How does a small helical protein grip a surface that is greasy in the middle and positively charged at the rim? That is the problem posed by this site on oligomycin sensitivity conferral protein from Neoptera, where a helix, strands and loops present nonpolar side chains among lysines and arginines. Burying nonpolar surface is generally favorable, but a polar group taken out of water needs a new partner.

The target sequence is: MKPPVPVFGVNGSYATALYSAASNQNALEAVEKDLSKLQSALKEDAKFQDFVRNPIIKRHQKAKVMKNVSSKMSLHPHTANLLQLLAENGRLRNLNGIINTFKRIMVAYRGEVACEVITARELDPVQKQKLEEVLKKFVNANESINLSLKVDPSIMGGIMVSIGDRFVDMSVATKMRKYTKLISIPG

The starting binder, a 68-residue minibinder, is: SLPGESKKERKARLRKQALRNLRKAERKAARLFREARKNPKKRRNLIQHAKLTLAVARWMLASVEAMN

Predicted structure:
Amino acid sequence: MKPPVPVFGVNGSYATALYSAASNQNALEAVEKDLSKLQSALKEDAKFQDFVRNPIIKRHQKAKVMKNVSSKMSLHPHTANLLQLLAENGRLRNLNGIINTFKRIMVAYRGEVACEVITARELDPVQKQKLEEVLKKFVNANESINLSLKVDPSIMGGIMVSIGDRFVDMSVATKMRKYTKLISIPG
Amino acid sequence: SLPGESKKERKARLRKQALRNLRKAERKAARLFREARKNPKKRRNLIQHAKLTLAVARWMLASVEAMN
């Protein structure tokens, strides 16, 4: 199966191959879960991060270590095979970029629409649920919302909402410079 | 919250603010609807933007009304 969006470069090639292999076996969600675990390890485990980036370690030694990592983390065979291929081809340092590219493919595959919400205080569950119901009306019936909630007390009160390329600012203390990049990117 | 403000006073202040925001959202939506009539290429996006603006303002008011 081809990815639903074009992707390019080294990261695109590896992410496409992984998507195609996992899609053919209905394993996309399992592979995505594995990649999230690996991305967390890259961020949180300094020894793992250093190993992945170290250019002096021989490729076959990286491959042996990645086999142990795959077993310890109980990775799906397609994820384990990706790690082996990256080690053998000297591309382990690209792992984070490949994961990010695969996640972009999965967003498009699910028909997810990015939605960012900034409030001065954390929303309670009832407020959050009602807001999600409101925002769902602004995507197509076959789409879902990928909601990112942020708390920023500096807006003093109110809410800022971005859904797709639309932006609504109902904040008490508008911090337009702080959020100018968010507004400018889609339009 | 303001110093010394009761729950009732806080709700009333926030309700007044939500109503001001709703009036502003209505004016913005009216401008977006007028622009949508003039611009077929952008019409759907402008209509959705106007409706979103109104929906967020109405959600804010409803949230204040539900406060204890």

Every structure and change in binding described here is computed rather than measured. Each variant is built on the current lead, the best design so far, and compared with it. Swaps are always in the binder, and the residues they touch belong to the target.

What follows from asparagine in place of Arg44 and alanine in place of Val56? Both lie on the binder's second helix, where Arg44 has no lasting partner and Val56 rests against the target's Val161 and Val168.

Result: Predicted binding is greatly reduced, and the starting design remains the current lead. No reliable placement emerges, perhaps because alanine is too small to cover the strand valines.

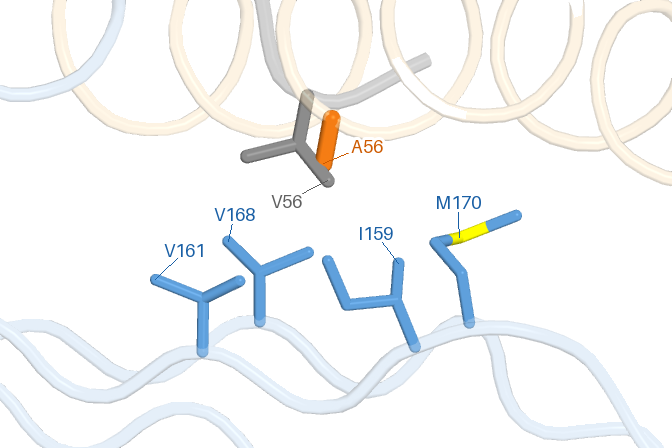
Alanine in place of Val56 near Val161 and Val168, with the old side chain gray, the new one orange and target residues blue. The close-ups each come from a single predicted structure, whose polar contacts are dashed; some don't hold up in repeat predictions, and the text doesn't count them.

What about isoleucine in place of Thr53 and tyrosine in place of Trp59? Thr53 grazes Val168 and Met170. Trp59 hydrogen-bonds to the Gln127 backbone and lies among Leu123, Lys130, Leu131, Val134 and Ile159.

Result: Predicted binding is improved, and both swaps enter the current lead. Tyr59 keeps the hydrogen bond and touches Lys130 and Leu131, while Ile53 still only grazes its neighbors. The binder's Val56 gains Met170, although its His49 loses a hydrogen bond to the Phe167 backbone. A smaller ring may let the helix settle differently, but either swap could be responsible.

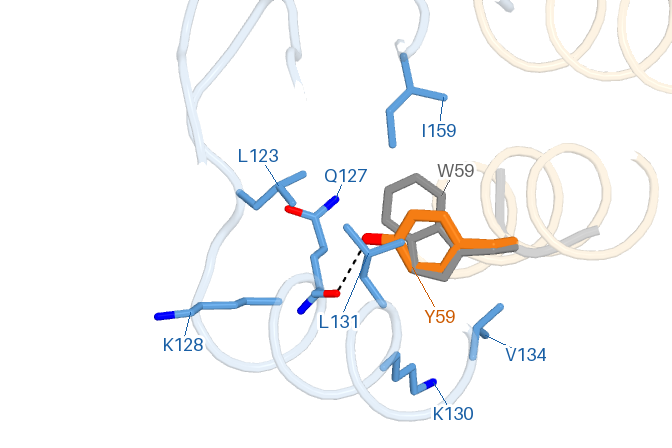
Tyrosine in place of Trp59, beside the target's Gln127, Lys130 and Leu131.

How does phenylalanine fare in place of both Leu52 and Val56? Leu52 sits among Phe138, Ile163, Arg166 and Val168, and Val56 meets Val161, Val168 and Met170.

Result: The pair is predicted to be severely damaging. The binder cannot be placed with confidence, and the rings may be too bulky together.

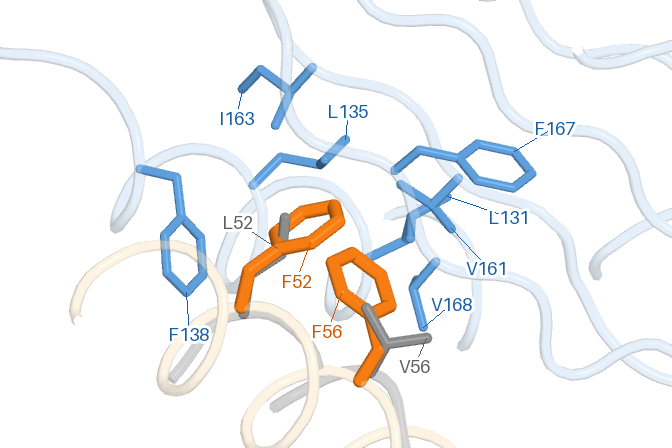
Phenylalanine in place of Leu52 and Val56, near the target's Phe138, Val161 and Val168.

What happens with aspartate in place of Asn21 and histidine in place of Arg44? Asn21, on the first helix, hydrogen-bonds to the Met170 backbone, while Arg44 has no regular contact.

Result: Predicted binding is essentially unchanged, and the current lead stays. Asp21 forms a salt bridge with Lys175, and His44 brushes Arg166. One polar interaction seems to be traded for another of similar worth.

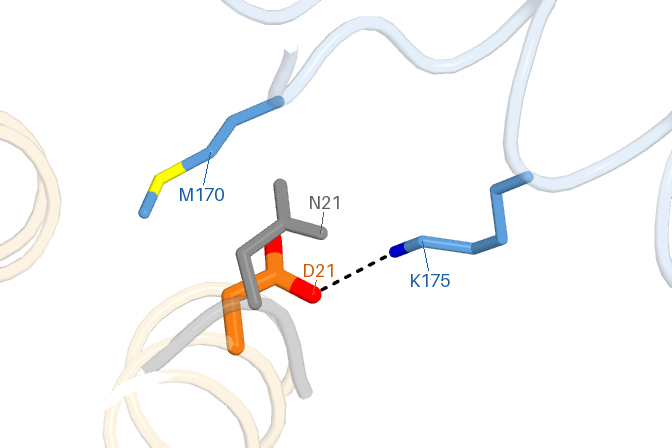
Aspartate in place of Asn21, with the target's Met170 and Lys175.

And lysine in place of Ala57, with phenylalanine in place of Tyr59? Ala57 touches Met170, and Tyr59 bonds to the Gln127 backbone while leaning on Lys130 and Leu131.

Result: The predicted effect is strongly negative. No trustworthy complex appears. Losing tyrosine's hydroxyl and bringing a long charged chain toward methionine are both plausible costs.

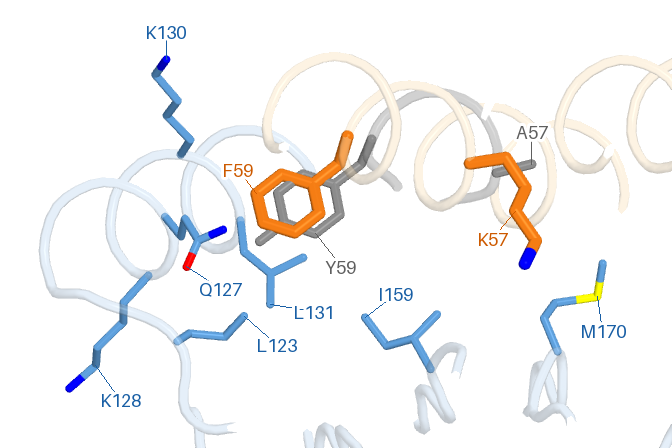
Phenylalanine in place of Tyr59 and lysine in place of Ala57, near the target's Gln127 and Met170.

What of phenylalanine in place of Leu52 and leucine in place of Tyr59? Leu52 spans Phe138 and the target's strands, and Tyr59 holds the Gln127 backbone.

Result: Predicted binding is sharply reduced. Phe52 adds Val161 and Phe167 to its neighbors, but the binder's Val56 loses Val161. Leu59 touches Lys130, Leu131 and Val134 without a hydrogen bond. Crowding of Val56, the missing bond or both may outweigh the added contact.

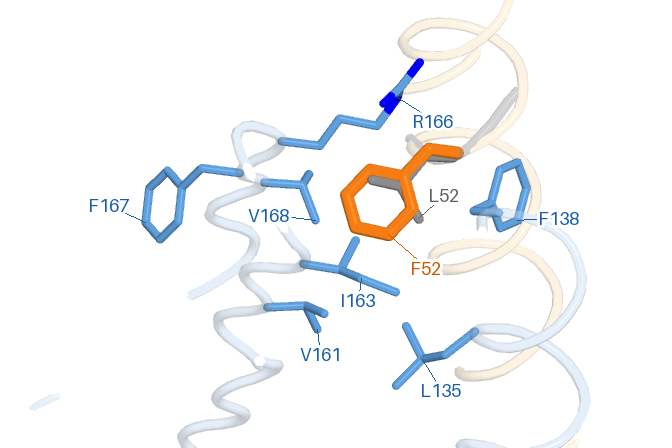
Phenylalanine in place of Leu52, among the target's Phe138, Val161, Ile163 and Phe167.

What comes of alanine in place of Asn21 and arginine in place of Glu26? Asn21 bonds to the Met170 backbone, and Glu26, also on the first helix, has no settled partner.

Result: This variant is predicted to be advantageous and becomes the current lead. Ala21 rests on Met170, while Arg26 stays free. The binder's Gln17 gains Val172, Ala25 gains Met170 and Tyr59 gains Ile159, though Val56 and Ala57 give up Met170. Alanine may let the first helix approach more closely, but a contribution from the charge reversal cannot be excluded.

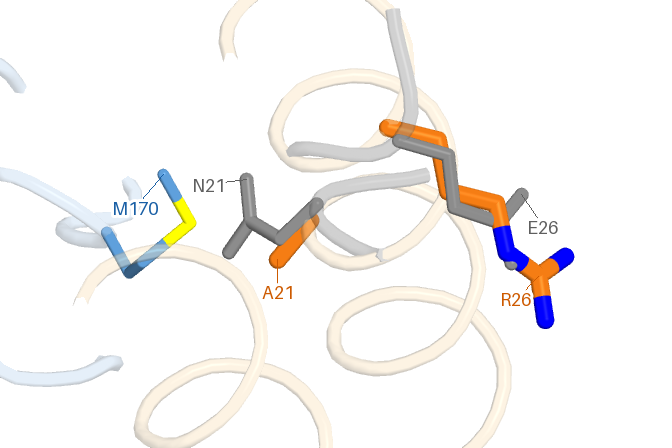
Alanine in place of Asn21 and arginine in place of Glu26, with the target's Met170.

How about glutamate in place of Asn45 and arginine in place of Lys51? On the second helix, Asn45 hydrogen-bonds to Arg166 and Lys51 lies against Phe138.

Result: The swaps are predicted to be tolerated, with no real change, and are not kept. Glu45 makes no consistent contact, and Arg51 still meets Phe138. Arginine's long stem probably serves as lysine's does, and the Asn45 bond appears dispensable.

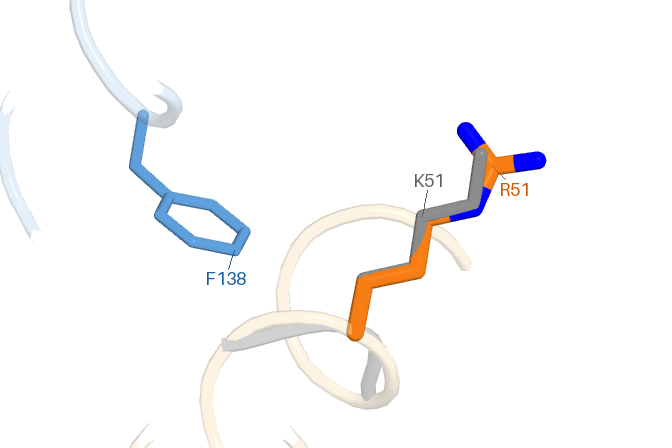
Arginine in place of Lys51, beside the target's Phe138.

What do glutamate in place of Gln17 and aspartate in place of Ala21 do? The old residues touch Val172 and Met170, respectively.

Result: Predicted binding is reduced. Asp21 pairs with Lys175, but Glu17 leaves Val172. The binder's Ala25 and Met60 lose Met170 and its Asn45 loses Arg166, while Ala57 and Gln48 pick up those partners. The salt bridge apparently fails to repay the disturbed nonpolar packing.

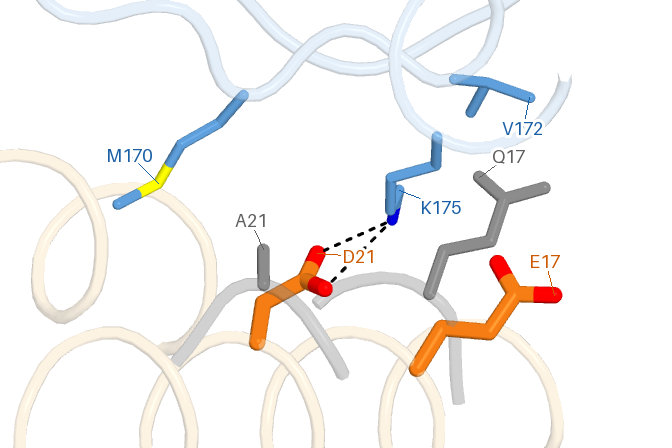
Aspartate in place of Ala21 and glutamate in place of Gln17, near the target's Met170, Val172 and Lys175.

What should we expect from glutamine in place of Arg10 and alanine in place of Leu52? Arg10, on the first helix, sits near the similarly charged Arg121, and Leu52 nestles among Phe138, Ile163, Arg166 and Val168.

Result: The predicted effect is heavily negative. The binder finds no convincing position. Any relief of repulsion is probably outweighed by the hollow left where leucine sat.

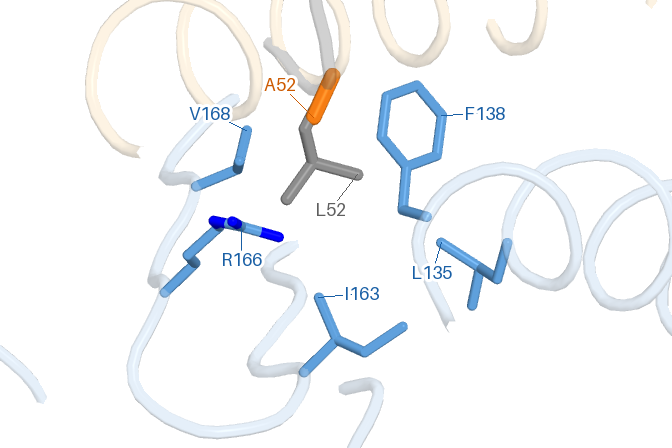
Alanine in place of Leu52, laid onto the earlier design's pose near the target's Phe138, Ile163 and Val168.

And alanine in place of Ile53, with proline in place of Ala55? Ile53 now rests on Val168, and Ala55 on Phe138.

Result: This variant is predicted to be very damaging. Its placement is uncertain. Proline lacks the backbone hydrogen that a helix needs and may distort this one, while trimming isoleucine may cost packing.

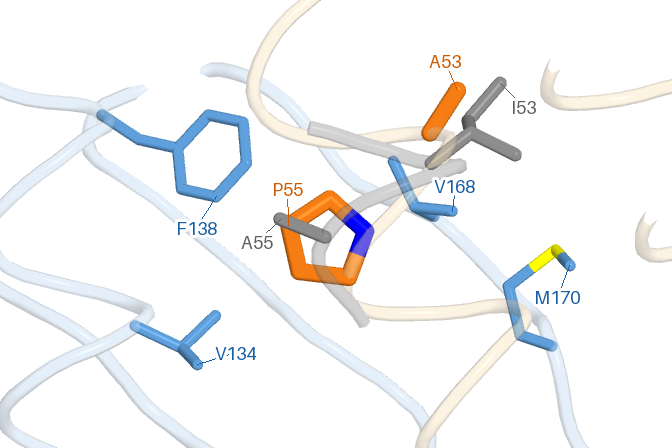
Proline in place of Ala55 and alanine in place of Ile53, near the target's Phe138 and Val168.

Where do glutamate in place of Gln48 and asparagine in place of Tyr59 take us? Gln48 skims Phe138 and Arg166. Tyr59 bonds to the Gln127 backbone and touches Lys130, Leu131, Val134 and Ile159.

Result: Predicted binding is about unchanged, and the current lead stands. The binder is modelled in a different position, however, with Glu48 hydrogen-bonded to Gln25 and touching His78, and Asn59 bonded to the Ser13 backbone. The tie therefore does not show that asparagine suits the original site.

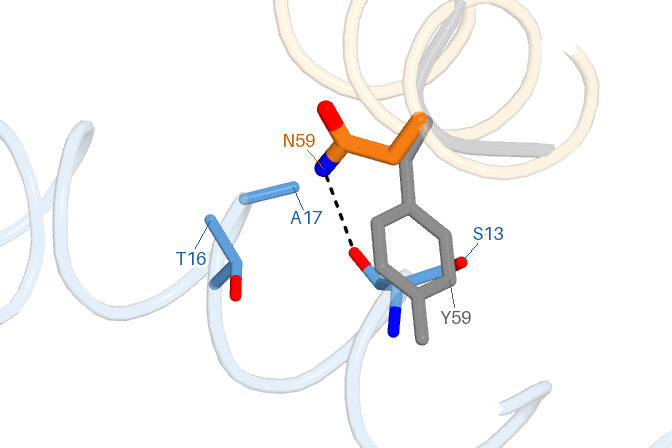
Asparagine in place of Tyr59 near the target's Ser13, Thr16 and Ala17, with the old binder laid onto the new pose.

What about aspartate in place of His49 and tyrosine in place of Lys51? His49 lies against Arg166, and Lys51 against Phe138.

Result: Predicted binding is greatly reduced. No dependable arrangement is found. An acid near arginine and a ring near phenylalanine both look reasonable, so the contacts leave this unexplained.

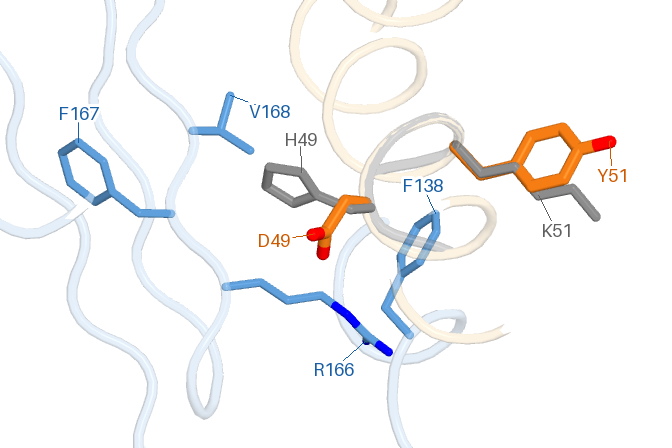
Aspartate in place of His49 and tyrosine in place of Lys51, laid onto the earlier design's pose near the target's Phe138 and Arg166.

How does the binder respond to threonine in place of Gln17 and glutamate in place of Lys51? Gln17 touches Val172, and Lys51 touches Phe138.

Result: The predicted effect is negative. Thr17 scarcely reaches Val172, while Glu51 keeps Phe138. The binder's Ala21 loses Met170, and its Asn45 loses the bond to Arg166. Threonine's shorter reach may loosen the first helix, though the reversed charge could also matter.

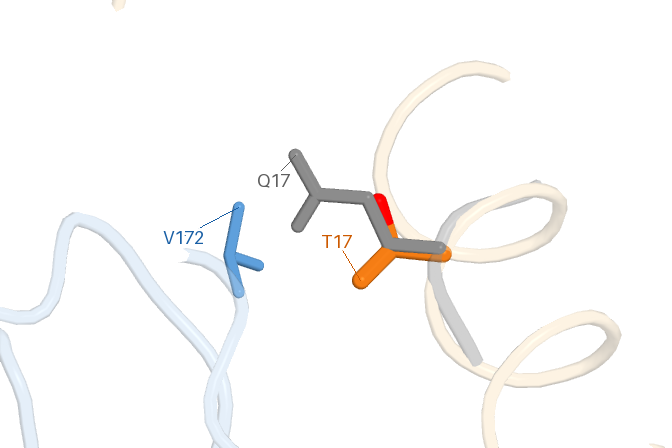
Threonine in place of Gln17, beside the target's Val172.

What follows from valine in place of Ala21 and isoleucine in place of Leu52? Ala21 meets Met170, and Leu52 lies between Phe138 and the strands.

Result: The swaps are predicted to be highly damaging. The complex is left ill-defined. Both new residues branch next to the backbone, which may strain the helices or spoil the fit even though they remain nonpolar.

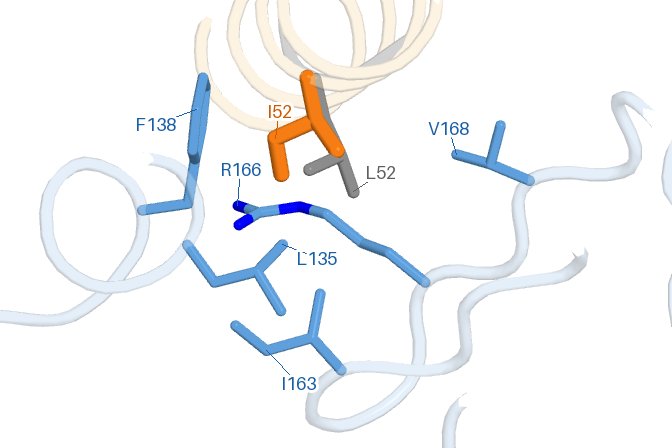
Isoleucine in place of Leu52, laid onto the earlier design's pose near the target's Phe138, Ile163 and Val168.

What of asparagine in place of Ala21 and leucine in place of Tyr59? Ala21 rests on Met170, and Tyr59 combines its Gln127 bond with packing along the target's helix.

Result: Predicted binding is steeply reduced. Asn21 touches Met170 and bonds to its backbone, but the binder's Met60 loses Met170. Leu59 meets Lys130, Leu131 and Val134, without Ile159 or the Gln127 bond. Since an earlier lead carries Asn21, leucine is the likelier cause.

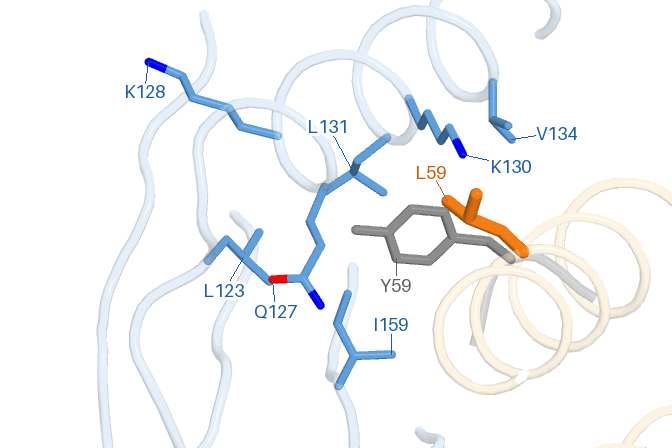
Leucine in place of Tyr59, near the target's Gln127, Lys130, Leu131 and Val134.

What happens with glutamine in place of Glu35 and asparagine in place of Tyr59? Glu35, on the first helix, has no persistent contact, whereas Tyr59 engages Gln127 and its surroundings.

Result: The pair is predicted to be tolerated, without gain, and is not carried forward. Gln35 stays free, and the binder again shifts, with Asn59 bonded to the Ser13 backbone. The shared asparagine swap probably drives both relocations.

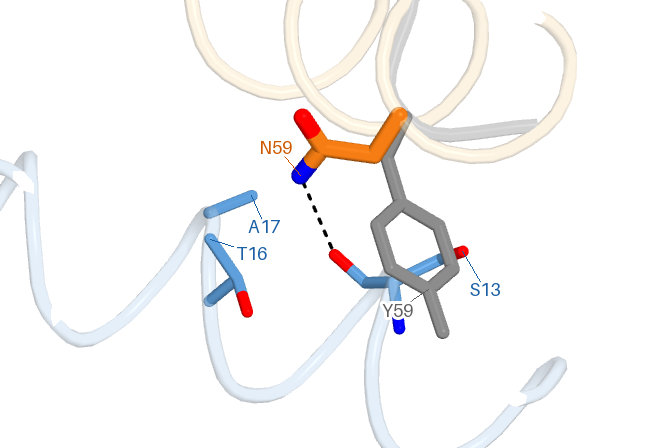
Asparagine in place of Tyr59 beside the target's Ser13, with the old binder laid onto the new pose.

And leucine in place of Gln48, with glutamate in place of Met60? Gln48 lightly contacts Phe138 and Arg166, and Met60 covers Gly158, Ile159 and Met170.

Result: The predicted effect is strongly negative. The binder moves, setting Leu48 against Gln25 and His78, while Glu60 makes a backbone hydrogen bond with Ser13 and a salt bridge with Arg91. A charge is probably unwelcome on the nonpolar patch that methionine covers.

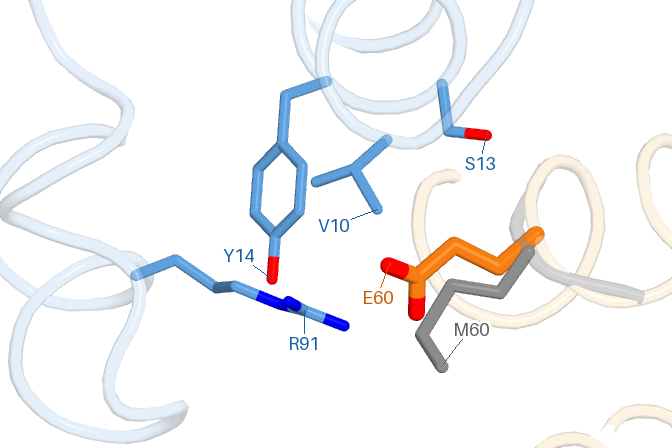
Glutamate in place of Met60 near the target's Ser13 and Arg91, with the old binder laid onto the new pose.

The best design overall carries alanine in place of Asn21, arginine in place of Glu26, isoleucine in place of Thr53 and tyrosine in place of Trp59. Its predicted binding is greatly improved over the start, and its interface is modelled with confidence.

Its sequence is: SLPGESKKERKARLRKQALRALRKARRKAARLFREARKNPKKRRNLIQHAKLILAVARYMLASVEAMN

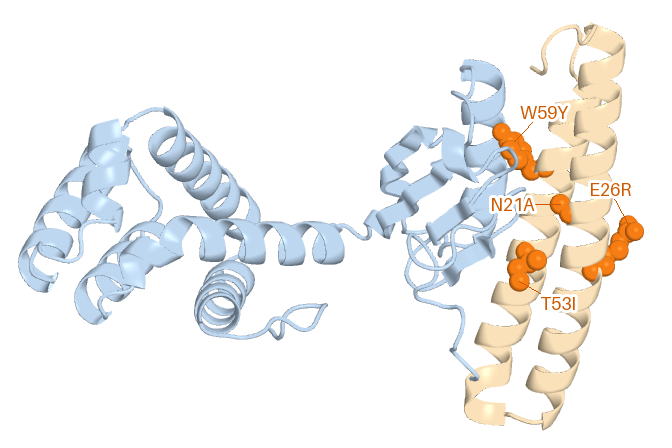
The whole final complex, with the target pale blue, the binder pale orange and side chains that differ from the start as orange spheres.

What, then, does this target want? The predictions favor a closely fitted nonpolar face on the binder's second helix: Leu52 between Phe138 and the strands, Ile53 on Val168, Ala55 on Phe138, Val56 on Val161 and Val168, and Met60 over Ile159 and Met170. At binder position 59 they favor a ring that can also hydrogen-bond to the Gln127 backbone, as tyrosine does. On the first helix they favor small residues at 21 and 25 against Met170, and glutamine's reach at 17 toward Val172. At the edge, binder position 51 accepts lysine or arginine.

Because the swaps come in pairs, individual blame remains an inference. Still, the predictions argue against resizing or reshaping Leu52 and Val56, putting proline in the contact helix, bringing charge to positions 57 or 60, or leaving position 59 purely nonpolar. They favor preserving the nonpolar fit over adding a salt bridge at its expense.